Researcher: How does an antibody grip a surface where positively charged side chains crowd among greasy ones? The target is large ribosomal subunit protein eL33 from a Thermoprotei archaeon.

Target sequence: MEQKIKTLIGLRGYILSFRRGGGGDYPKQVLIKFPNINNYKEAARLLGRKVVWRNNKGNEIRGVIRRLHGKKGVVVAYFRKPLPGQALGTEVFIVG

Starting antibody Fv: VH: EVQLQQSGVELVRAGSSVKMSCKASGYTYTDDNMNWVKQRPGQGLEWIGYNDLESGSATYNEKFKGKTTLTVDKSSNTAYMQLRSLTSEDSAVYFCARQTFREVPGGMLYWGQGTTLTVSS VL: DIQMTQIPSSLSASLGDRVSISCRASQDVDGFLNWYQQKPDGTIKLLIYFASRLSSGVPSRFSGSGSGTDYSLTISNLEQEDIATYFCQQNDDDSSTFGGGTKLEIK

In silico complex, binder last:
């Protein structure tokens, strides 16, 4: 159990898009793809994990993976603050 | 809220076929699967199979492969199960259960009320 | 096929008790193990998914644990509304296999 948890820390993912609702965009809710996580079973192990997005100055915005998006390994993370639009296509990392 | 409404009680003769339905209402995702589950009186739950609701394709428990046909009508948001060559062993309550991937990872989160099938000789 | 063995088949306990129900898979199901409650009126709901995660609206007195082939459901502070039959179910492969069920009664 502890070994499997530690192997996920540092795992790199990419922001695919901001989640949208009927009333507009939700820049705190972010779709993330982790390379080599390609199905819902693999993605389920990421539920509850903490993620971080960093800008070029090293400032962090933290979030938590709360939901899956479809069957193909995409997840939805809820960040504590809205991410800027330039975060699209950039990296996030699992930190806990 | 998602609700699954199943067709009513079925009384049928042995040797015949029956087709029952499960209609979904509320907001649903196309990447869900619709499962069917059999429960004989006083017995546990037995998985029959599912349709992938996006493609319409079916996957069957081997035990039921020659017995059942699972189909979907996307336009009416309704899944169907046909049972053929009915015997008394087919008398049971049949549930539909919607397996979700966005809310839970592959769990059967929404269940219909069940359709009771009684097969008479 | 993955077979699920559920113990006990029936259980009688008092209000306020803590009870546990065991579920063993014939092979490693990698945590893809769910628990369902079927009330006496026949209605079924998901309690626990992915071995240990509570479904929305499920009281925290329900908990799930386990890994590999061995899993359990625990109900703490048993209440009258917990009279039901409980089923484990694996979803690790493209099939779904249920355990035989545990009928819980309150004395």
């Amino acid at each position: 159990m502890e070994q499997k948890i530690k192997t996920l820390i540092g795992l790199r993912g990419y922001i695919l898009s901001f989640r949208r609702g009927g009333g507009g965009d939700y820049p705190k809710q972010v779709l993330i793809k982790f390379p080599n996580i390609n199905n819902y079973k693999e993605a389920a192990r990421l539920l509850g994990r903490k993620v971080v997005w960093r800008n070029n100055k090293g400032n962090e915005i933290r979030g938590v993976i709360r939901r899956l998006h479809g069957k193909k390994g995409v997840v939805v993370a809820y960040f504590r603050k809205p991410l800027p639009g330039q975060a699209l296509g950039t990296e996030v990392f699992i930190v806990g | 809220e998602v609700q699954l409404q199943q067709s009513g009680v079925e009384l049928v003769r042995a040797g015949s076929s029956v087709k029952m339905s499960c209609k979904a209402s509320g907001y649903t995702y196309t990447d869900d699967n619709m499962n069917w589950v059999k429960q004989r009186p006083g017995q546990g739950l037995e998985w029959i199979g599912y349709n992938d609701l996006e493609s319409g394709s079916a996957t069957y428990n081997e035990k039921f492969k020659g017995k059942t046909t699972l189909t979907v009508d996307k336009s009416s948001n309704t899944a169907y199960m046909q049972l053929r060559s009915l015997t008394s062993e087919d008398s049971a309550v049949y549930f539909c259960a919607r397996q979700t991937f966005r809310e839970v990872p592959g769990g059967m989160l929404y269940w219909g009320q069940g359709t009771t099938l009684t097969v008479s000789s | 096929d993955i077979q699920m063995t559920q113990i006990p088949s029936s259980l009688s306990a008092s209000l306020g008790d803590r009870v546990s129900i065991s579920c063993r898979a014939s092979q490693d199901v990698d945590g893809f193990l769910n628990w369902y409650q079927q009330k006496p009126d026949g209605t079924i709901k998901l309690l626990i998914y992915f071995a240990s995660r509570l479904s929305s609206g499920v009281p925290s007195r329900f908990s799930g644990s386990g890994s590999g082939t061995d899993y359990s459901l625990t109900i703490s502070n048993l209440e009258q509304e917990d009279i039901a039959t409980y089923f484990c179910q694996q979803n690790d492969d493209d099939s779904s296999t249920f355990g035989g069920g545990t009928k819980l009664e309150i004395k």

Modeller: It must accommodate the charges while covering the nonpolar patches. All structures and binding outcomes here are computed, with none measured at the bench. Numbering runs sequentially along each chain. Each step is compared with the incumbent, the best design so far, initially the starting Fv.

Researcher: What about heavy R to K at position 102, in CDR-H3?

Modeller: The starting Fv has no reliable placement on the target, so R102 has no known partners. Computed binding goes down, and the placement stays uncertain.

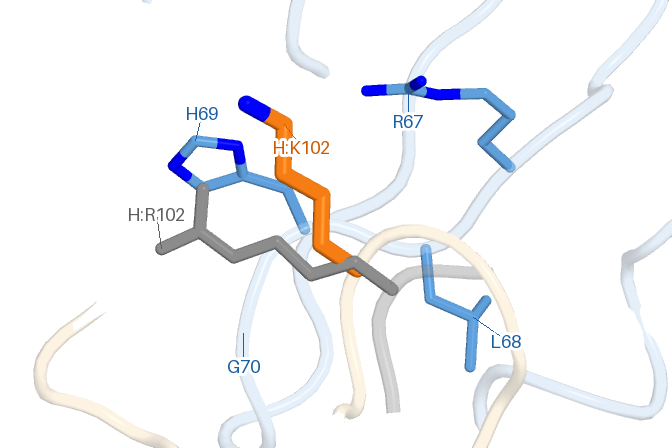
Heavy R102K near target R67 to G70, with the old side chain gray, the new one orange and target residues blue. These views use one predicted model apiece and draw its polar contacts as dashes; the text goes by what most predictions agree on, which may be fewer bonds.

Researcher: Light D to W at position 30, in CDR-L1?

Modeller: D30's contacts are likewise unknown. Tryptophan underperforms in silico, with no dependable structure to explain why.

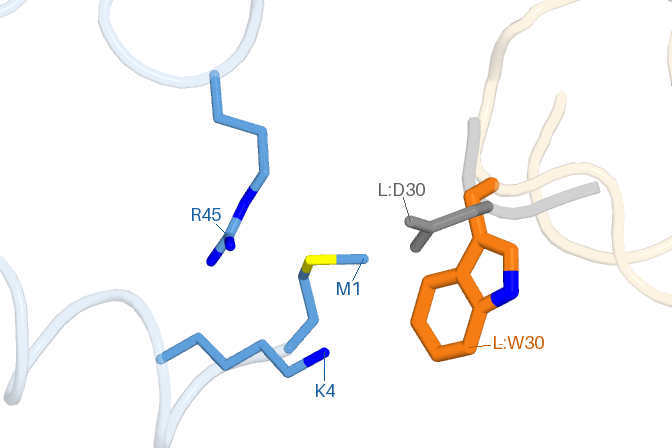
Light D30W near target M1, K4 and R45.

Researcher: Heavy Y to F at position 29, in CDR-H1?

Modeller: Y29 has no established partner. Removing its hydroxyl leaves computed binding about level and the placement unresolved, so the incumbent stays.

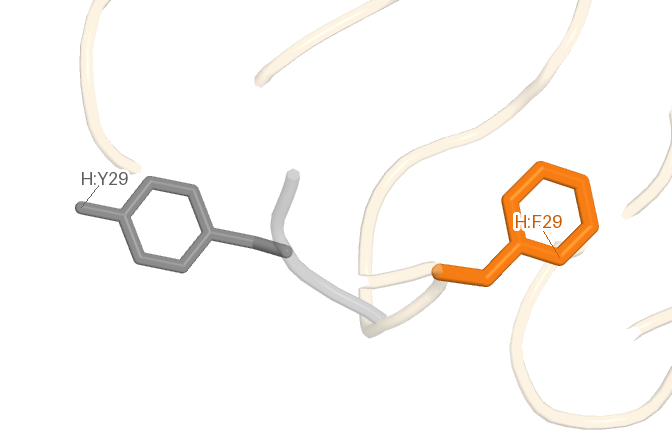
Heavy Y29F, with the old binder overlaid on the new pose and no target residue close enough to draw.

Researcher: Light D to Y at position 30?

Modeller: Replacing this unplaced aspartate gives another predicted loss. Contacts remain unclear, but both aromatic replacements remove a negative charge that may suit this basic target.

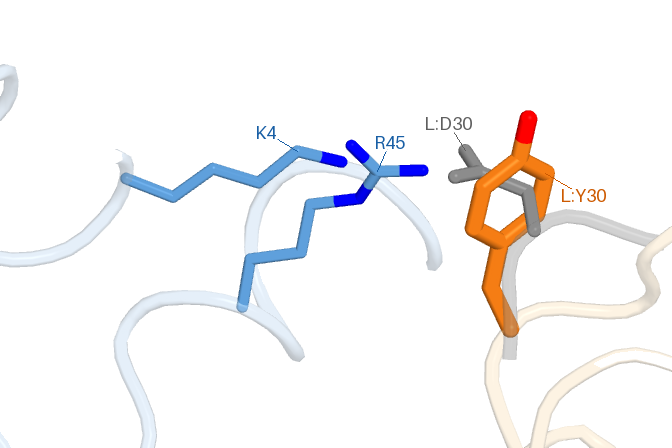
Light D30Y near target K4 and R45.

Researcher: Heavy S to T at position 55, in CDR-H2, with heavy R to K at 102?

Modeller: Neither original has assignable contacts. The calculation disfavors the pair, which also lacks a firm placement. K102 underperforms alone, so threonine need not be responsible.

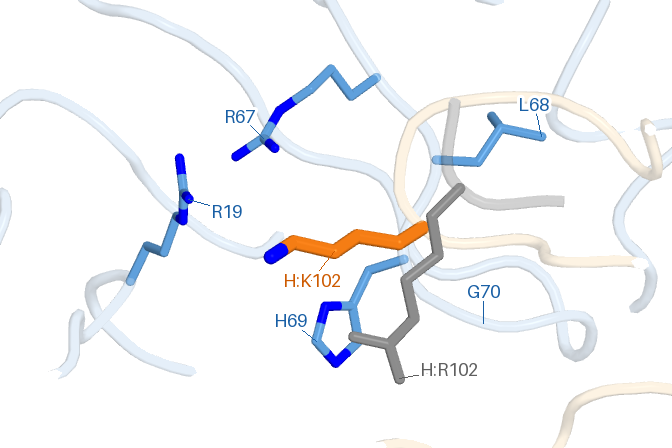
Heavy R102K near target R19 and R67 to G70.

Researcher: Heavy R to Q at position 102, with heavy G to R at 106?

Modeller: What these CDR-H3 residues touch is unknown. Shifting the charge along the loop is predicted to impair binding, and no trustworthy geometry separates the changes.

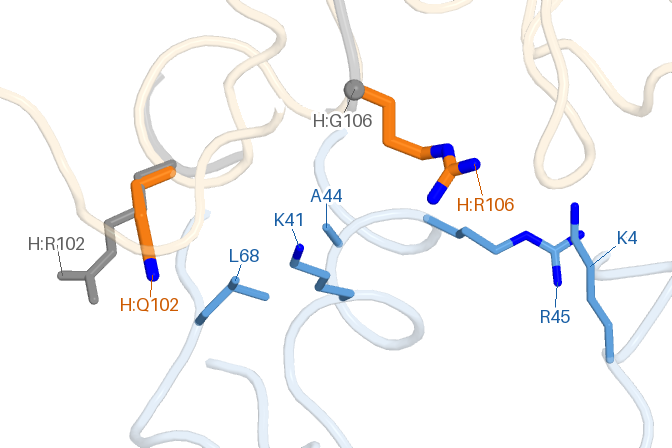
Heavy R102Q and G106R near target K41, A44, R45 and L68, with the old binder overlaid on the new pose.

Researcher: Heavy D to K at position 52, in CDR-H2?

Modeller: D52 has no defined partner yet. Computed binding falls. The Fv remains unplaced, though added positive charge could plausibly repel this target.

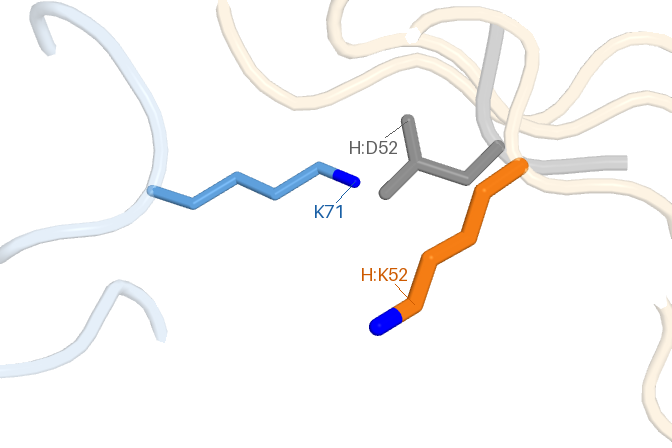
Heavy D52K near target K71.

Researcher: Heavy R to F at position 102?

Modeller: Arginine's contacts are still undetermined, and the prediction is essentially unchanged. A ring seems tolerated, but it settles no placement and is not kept.

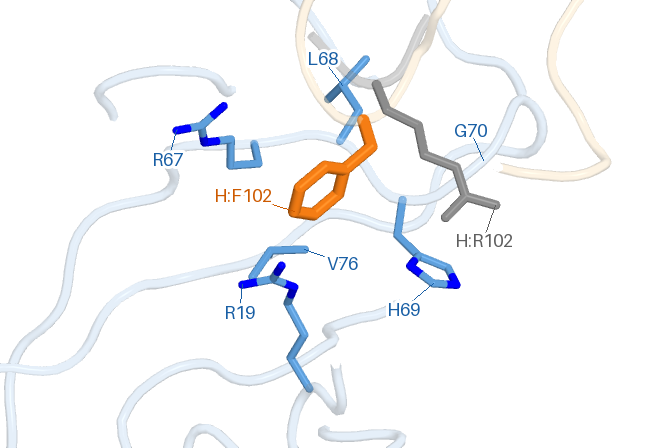
Heavy R102F near target R19, R67 to G70 and V76.

Researcher: Light F to G at position 32, with light R to L at 53?

Modeller: These CDR-L1 and CDR-L2 residues have no known contacts at this stage. Together the changes underperform in silico, and the uncertain structure cannot apportion blame.

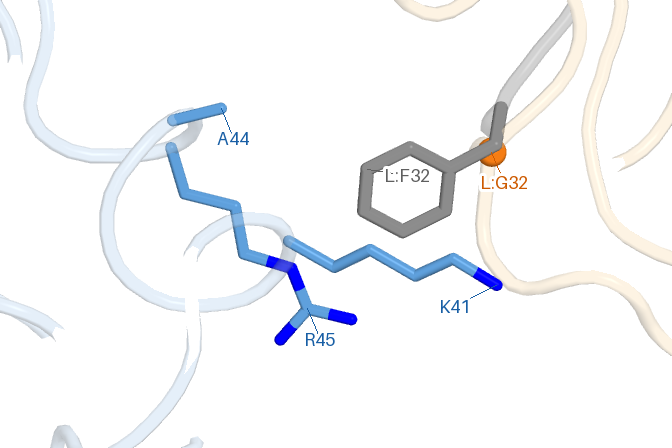
Light F32G near target K41, A44 and R45.

Researcher: Light N to T at position 91, in CDR-L3?

Modeller: N91 has no identifiable partner. This is a predicted gain, and the variant becomes the incumbent. The Fv now takes a credible position, with T91 grazing target Y40 and K41. Such light contact explains little; the branched threonine may instead help shape the loop.

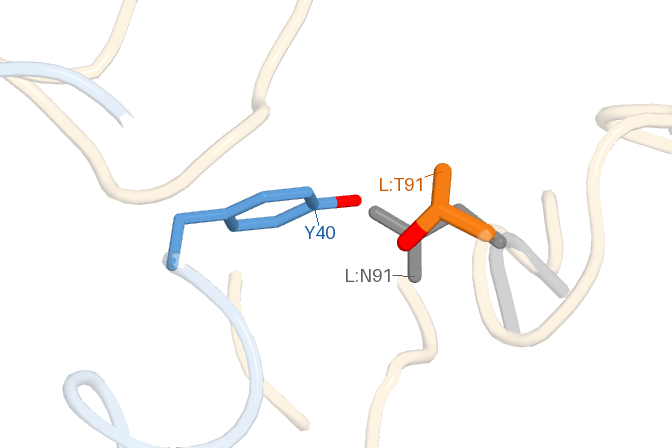
Light N91T near target Y40.

Researcher: Heavy D to F at position 32, with heavy D to L at 52?

Modeller: In the incumbent, D32 in CDR-H1 brushes target K71, while D52 forms a salt bridge with it. The predicted loss is large, and the placement becomes unreliable. Stripping both acids from around a lysine is probably costly, although neither change is isolated.

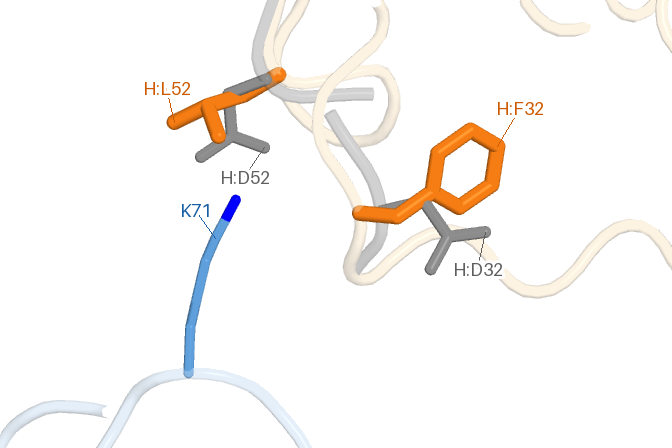
Heavy D32F and D52L near target K71, with the variant overlaid on the earlier pose.

Researcher: Heavy P to V at position 105, in CDR-H3?

Modeller: Proline rests against target A44, L47 and L68. Computed binding goes up sharply, making this the incumbent. Valine packs against target Y40 and L68, while light R53 loses its hydrogen bond to the target L47 backbone. A branched hydrocarbon, free of proline's backbone constraint, may fit this nonpolar patch better.

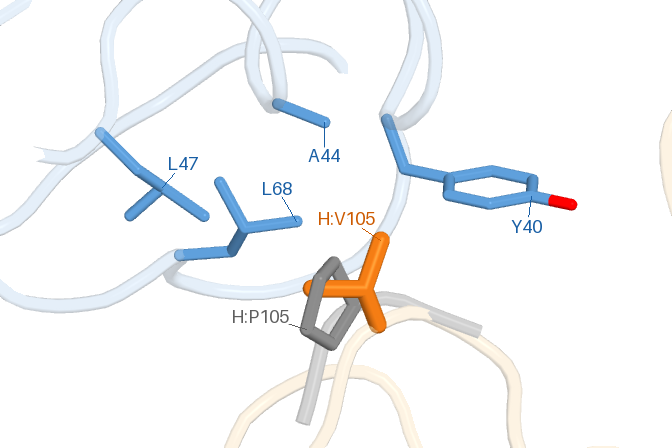
Heavy P105V near target Y40, A44, L47 and L68.

Researcher: Heavy R to Q at position 102, by itself?

Modeller: R102 now lies against target H69 and hydrogen-bonds to it. Glutamine is disfavored by the calculation. It retains the packing but trades that bond for a backbone hydrogen bond with target R67. Light D30 gains a salt bridge to target K4, while light T91 loses a backbone hydrogen bond to target Y40. Perhaps the smaller amide covers the histidine less well.

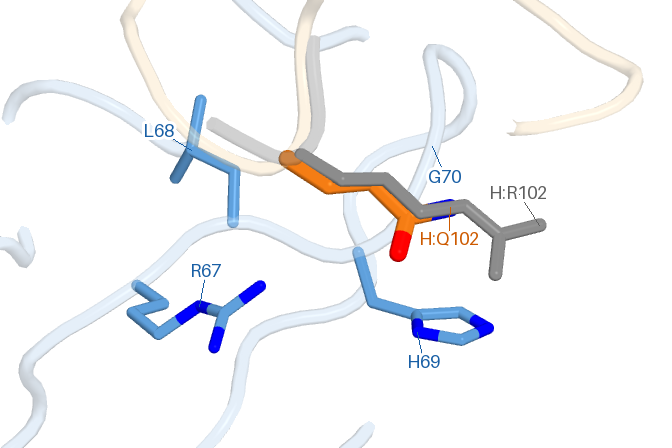
Heavy R102Q near target R67 to G70.

Researcher: Heavy G to F at position 106?

Modeller: Glycine just skims target Y40. Phenylalanine is predicted to impair binding severely, leaving no dependable placement. The loop may need glycine's small size or backbone freedom, which would also fit the earlier result involving arginine here.

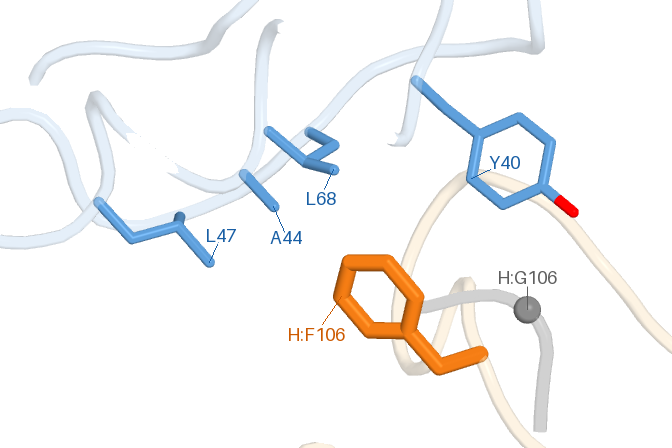
Heavy G106F near target Y40, A44, L47 and L68.

Researcher: Heavy R to Y at position 102, with light S to P at 95?

Modeller: R102 has its packing and hydrogen bond with target H69; S95, in CDR-L3, makes no lasting target contact. The pair outperforms the incumbent in silico and replaces it. Y102 lies against target H69 and G70, while P95 also lacks steady contact. In the light chain, F32 and T91 lose their packing and backbone hydrogen bond, respectively, with target Y40, and D92 loses its salt bridge to target K41. Tyrosine may cover the target loop well, or proline may stiffen CDR-L3; the credit cannot be divided.

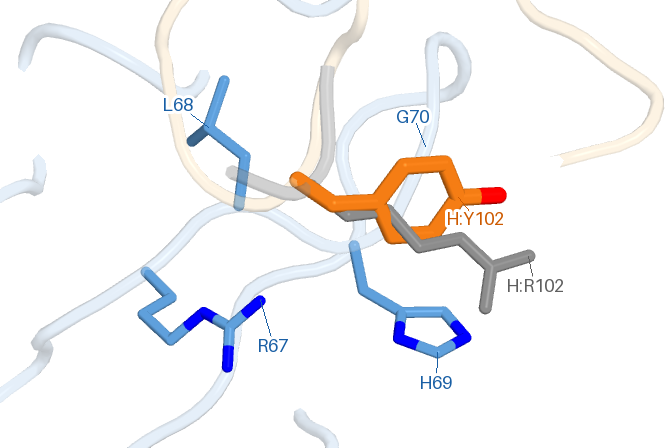
Heavy R102Y near target R67 to G70.

Researcher: Heavy F to L at position 101, in CDR-H3?

Modeller: F101 packs against target Y40, G70 and K71, with a backbone-to-backbone hydrogen bond to G70. Computed binding drops steeply, so the incumbent stands. Leucine keeps Y40 and K71 but loses G70. Heavy D31 gains packing against K71, while heavy N33 loses its hydrogen bond there. The flat ring probably seats the loop in a way leucine cannot.

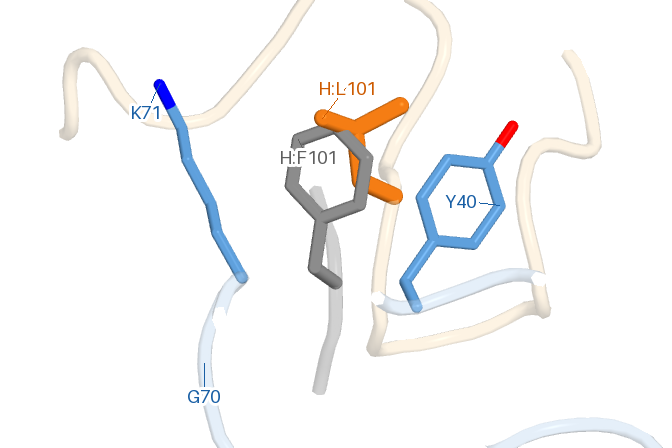
Heavy F101L near target Y40, G70 and K71.

Researcher: Heavy F to T at position 101, with heavy Y to W at 102?

Modeller: F101 has those same contacts, and Y102 covers target H69 and G70. The calculation strongly disfavors the pair. T101 only grazes target L68 and G70, W102 takes over packing against target Y40, G70 and K71, and heavy V105 loses Y40. A neighboring ring apparently cannot substitute for F101, though tryptophan's own effect is unresolved.

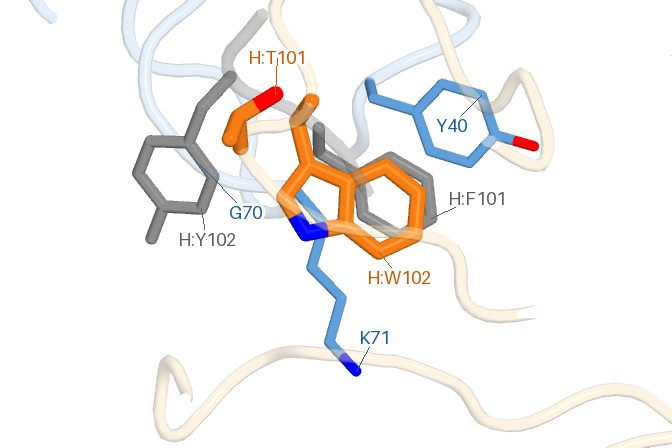
Heavy F101T and Y102W near target Y40, G70 and K71.

Researcher: Which design comes out best overall?

Modeller: The one carrying light N91T and S95P with heavy R102Y and P105V. It has a confidently modelled interface and a large predicted gain over the start.

Final Fv: VH: EVQLQQSGVELVRAGSSVKMSCKASGYTYTDDNMNWVKQRPGQGLEWIGYNDLESGSATYNEKFKGKTTLTVDKSSNTAYMQLRSLTSEDSAVYFCARQTFYEVVGGMLYWGQGTTLTVSS VL: DIQMTQIPSSLSASLGDRVSISCRASQDVDGFLNWYQQKPDGTIKLLIYFASRLSSGVPSRFSGSGSGTDYSLTISNLEQEDIATYFCQQTDDDPSTFGGGTKLEIK

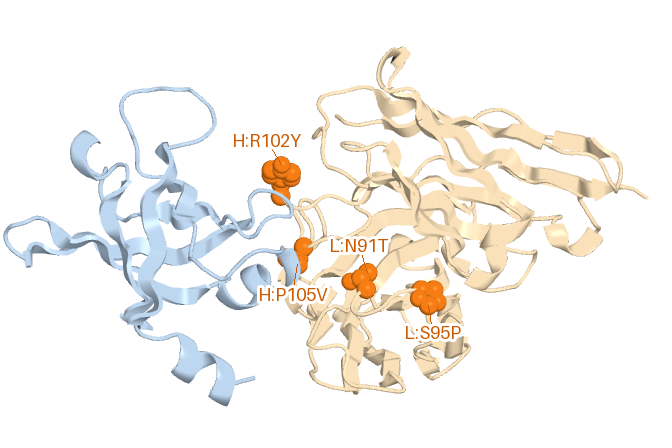
The final complex, with the target pale blue, the binder pale orange and side chains differing from the start as orange spheres.

Researcher: What does this target want from a binder?

Modeller: The predictions favor a nonpolar CDR-H3 core: aromatic heavy F101 against target Y40, G70 and K71, and compact heavy V105 against target Y40 and L68. Heavy Y102 covers target H69 and G70, though its gain comes paired with light P95. Target K71 takes polar partners from the heavy chain: a D52 salt bridge and hydrogen bonds from N33 and the D31 backbone.

From the light chain, D30 pairs with target K4, F32 covers K41 and A44, and F50 covers A44 and L47. Light R53 also rests on target L47, and the light D92 backbone hydrogen-bonds to target K41. Threonine is favored over asparagine at light 91, perhaps indirectly.

The calculations argue against losing the ring at heavy 101, adding bulk at heavy 106, using lysine or glutamine at heavy 102, or removing the acids that face target K4 and K71.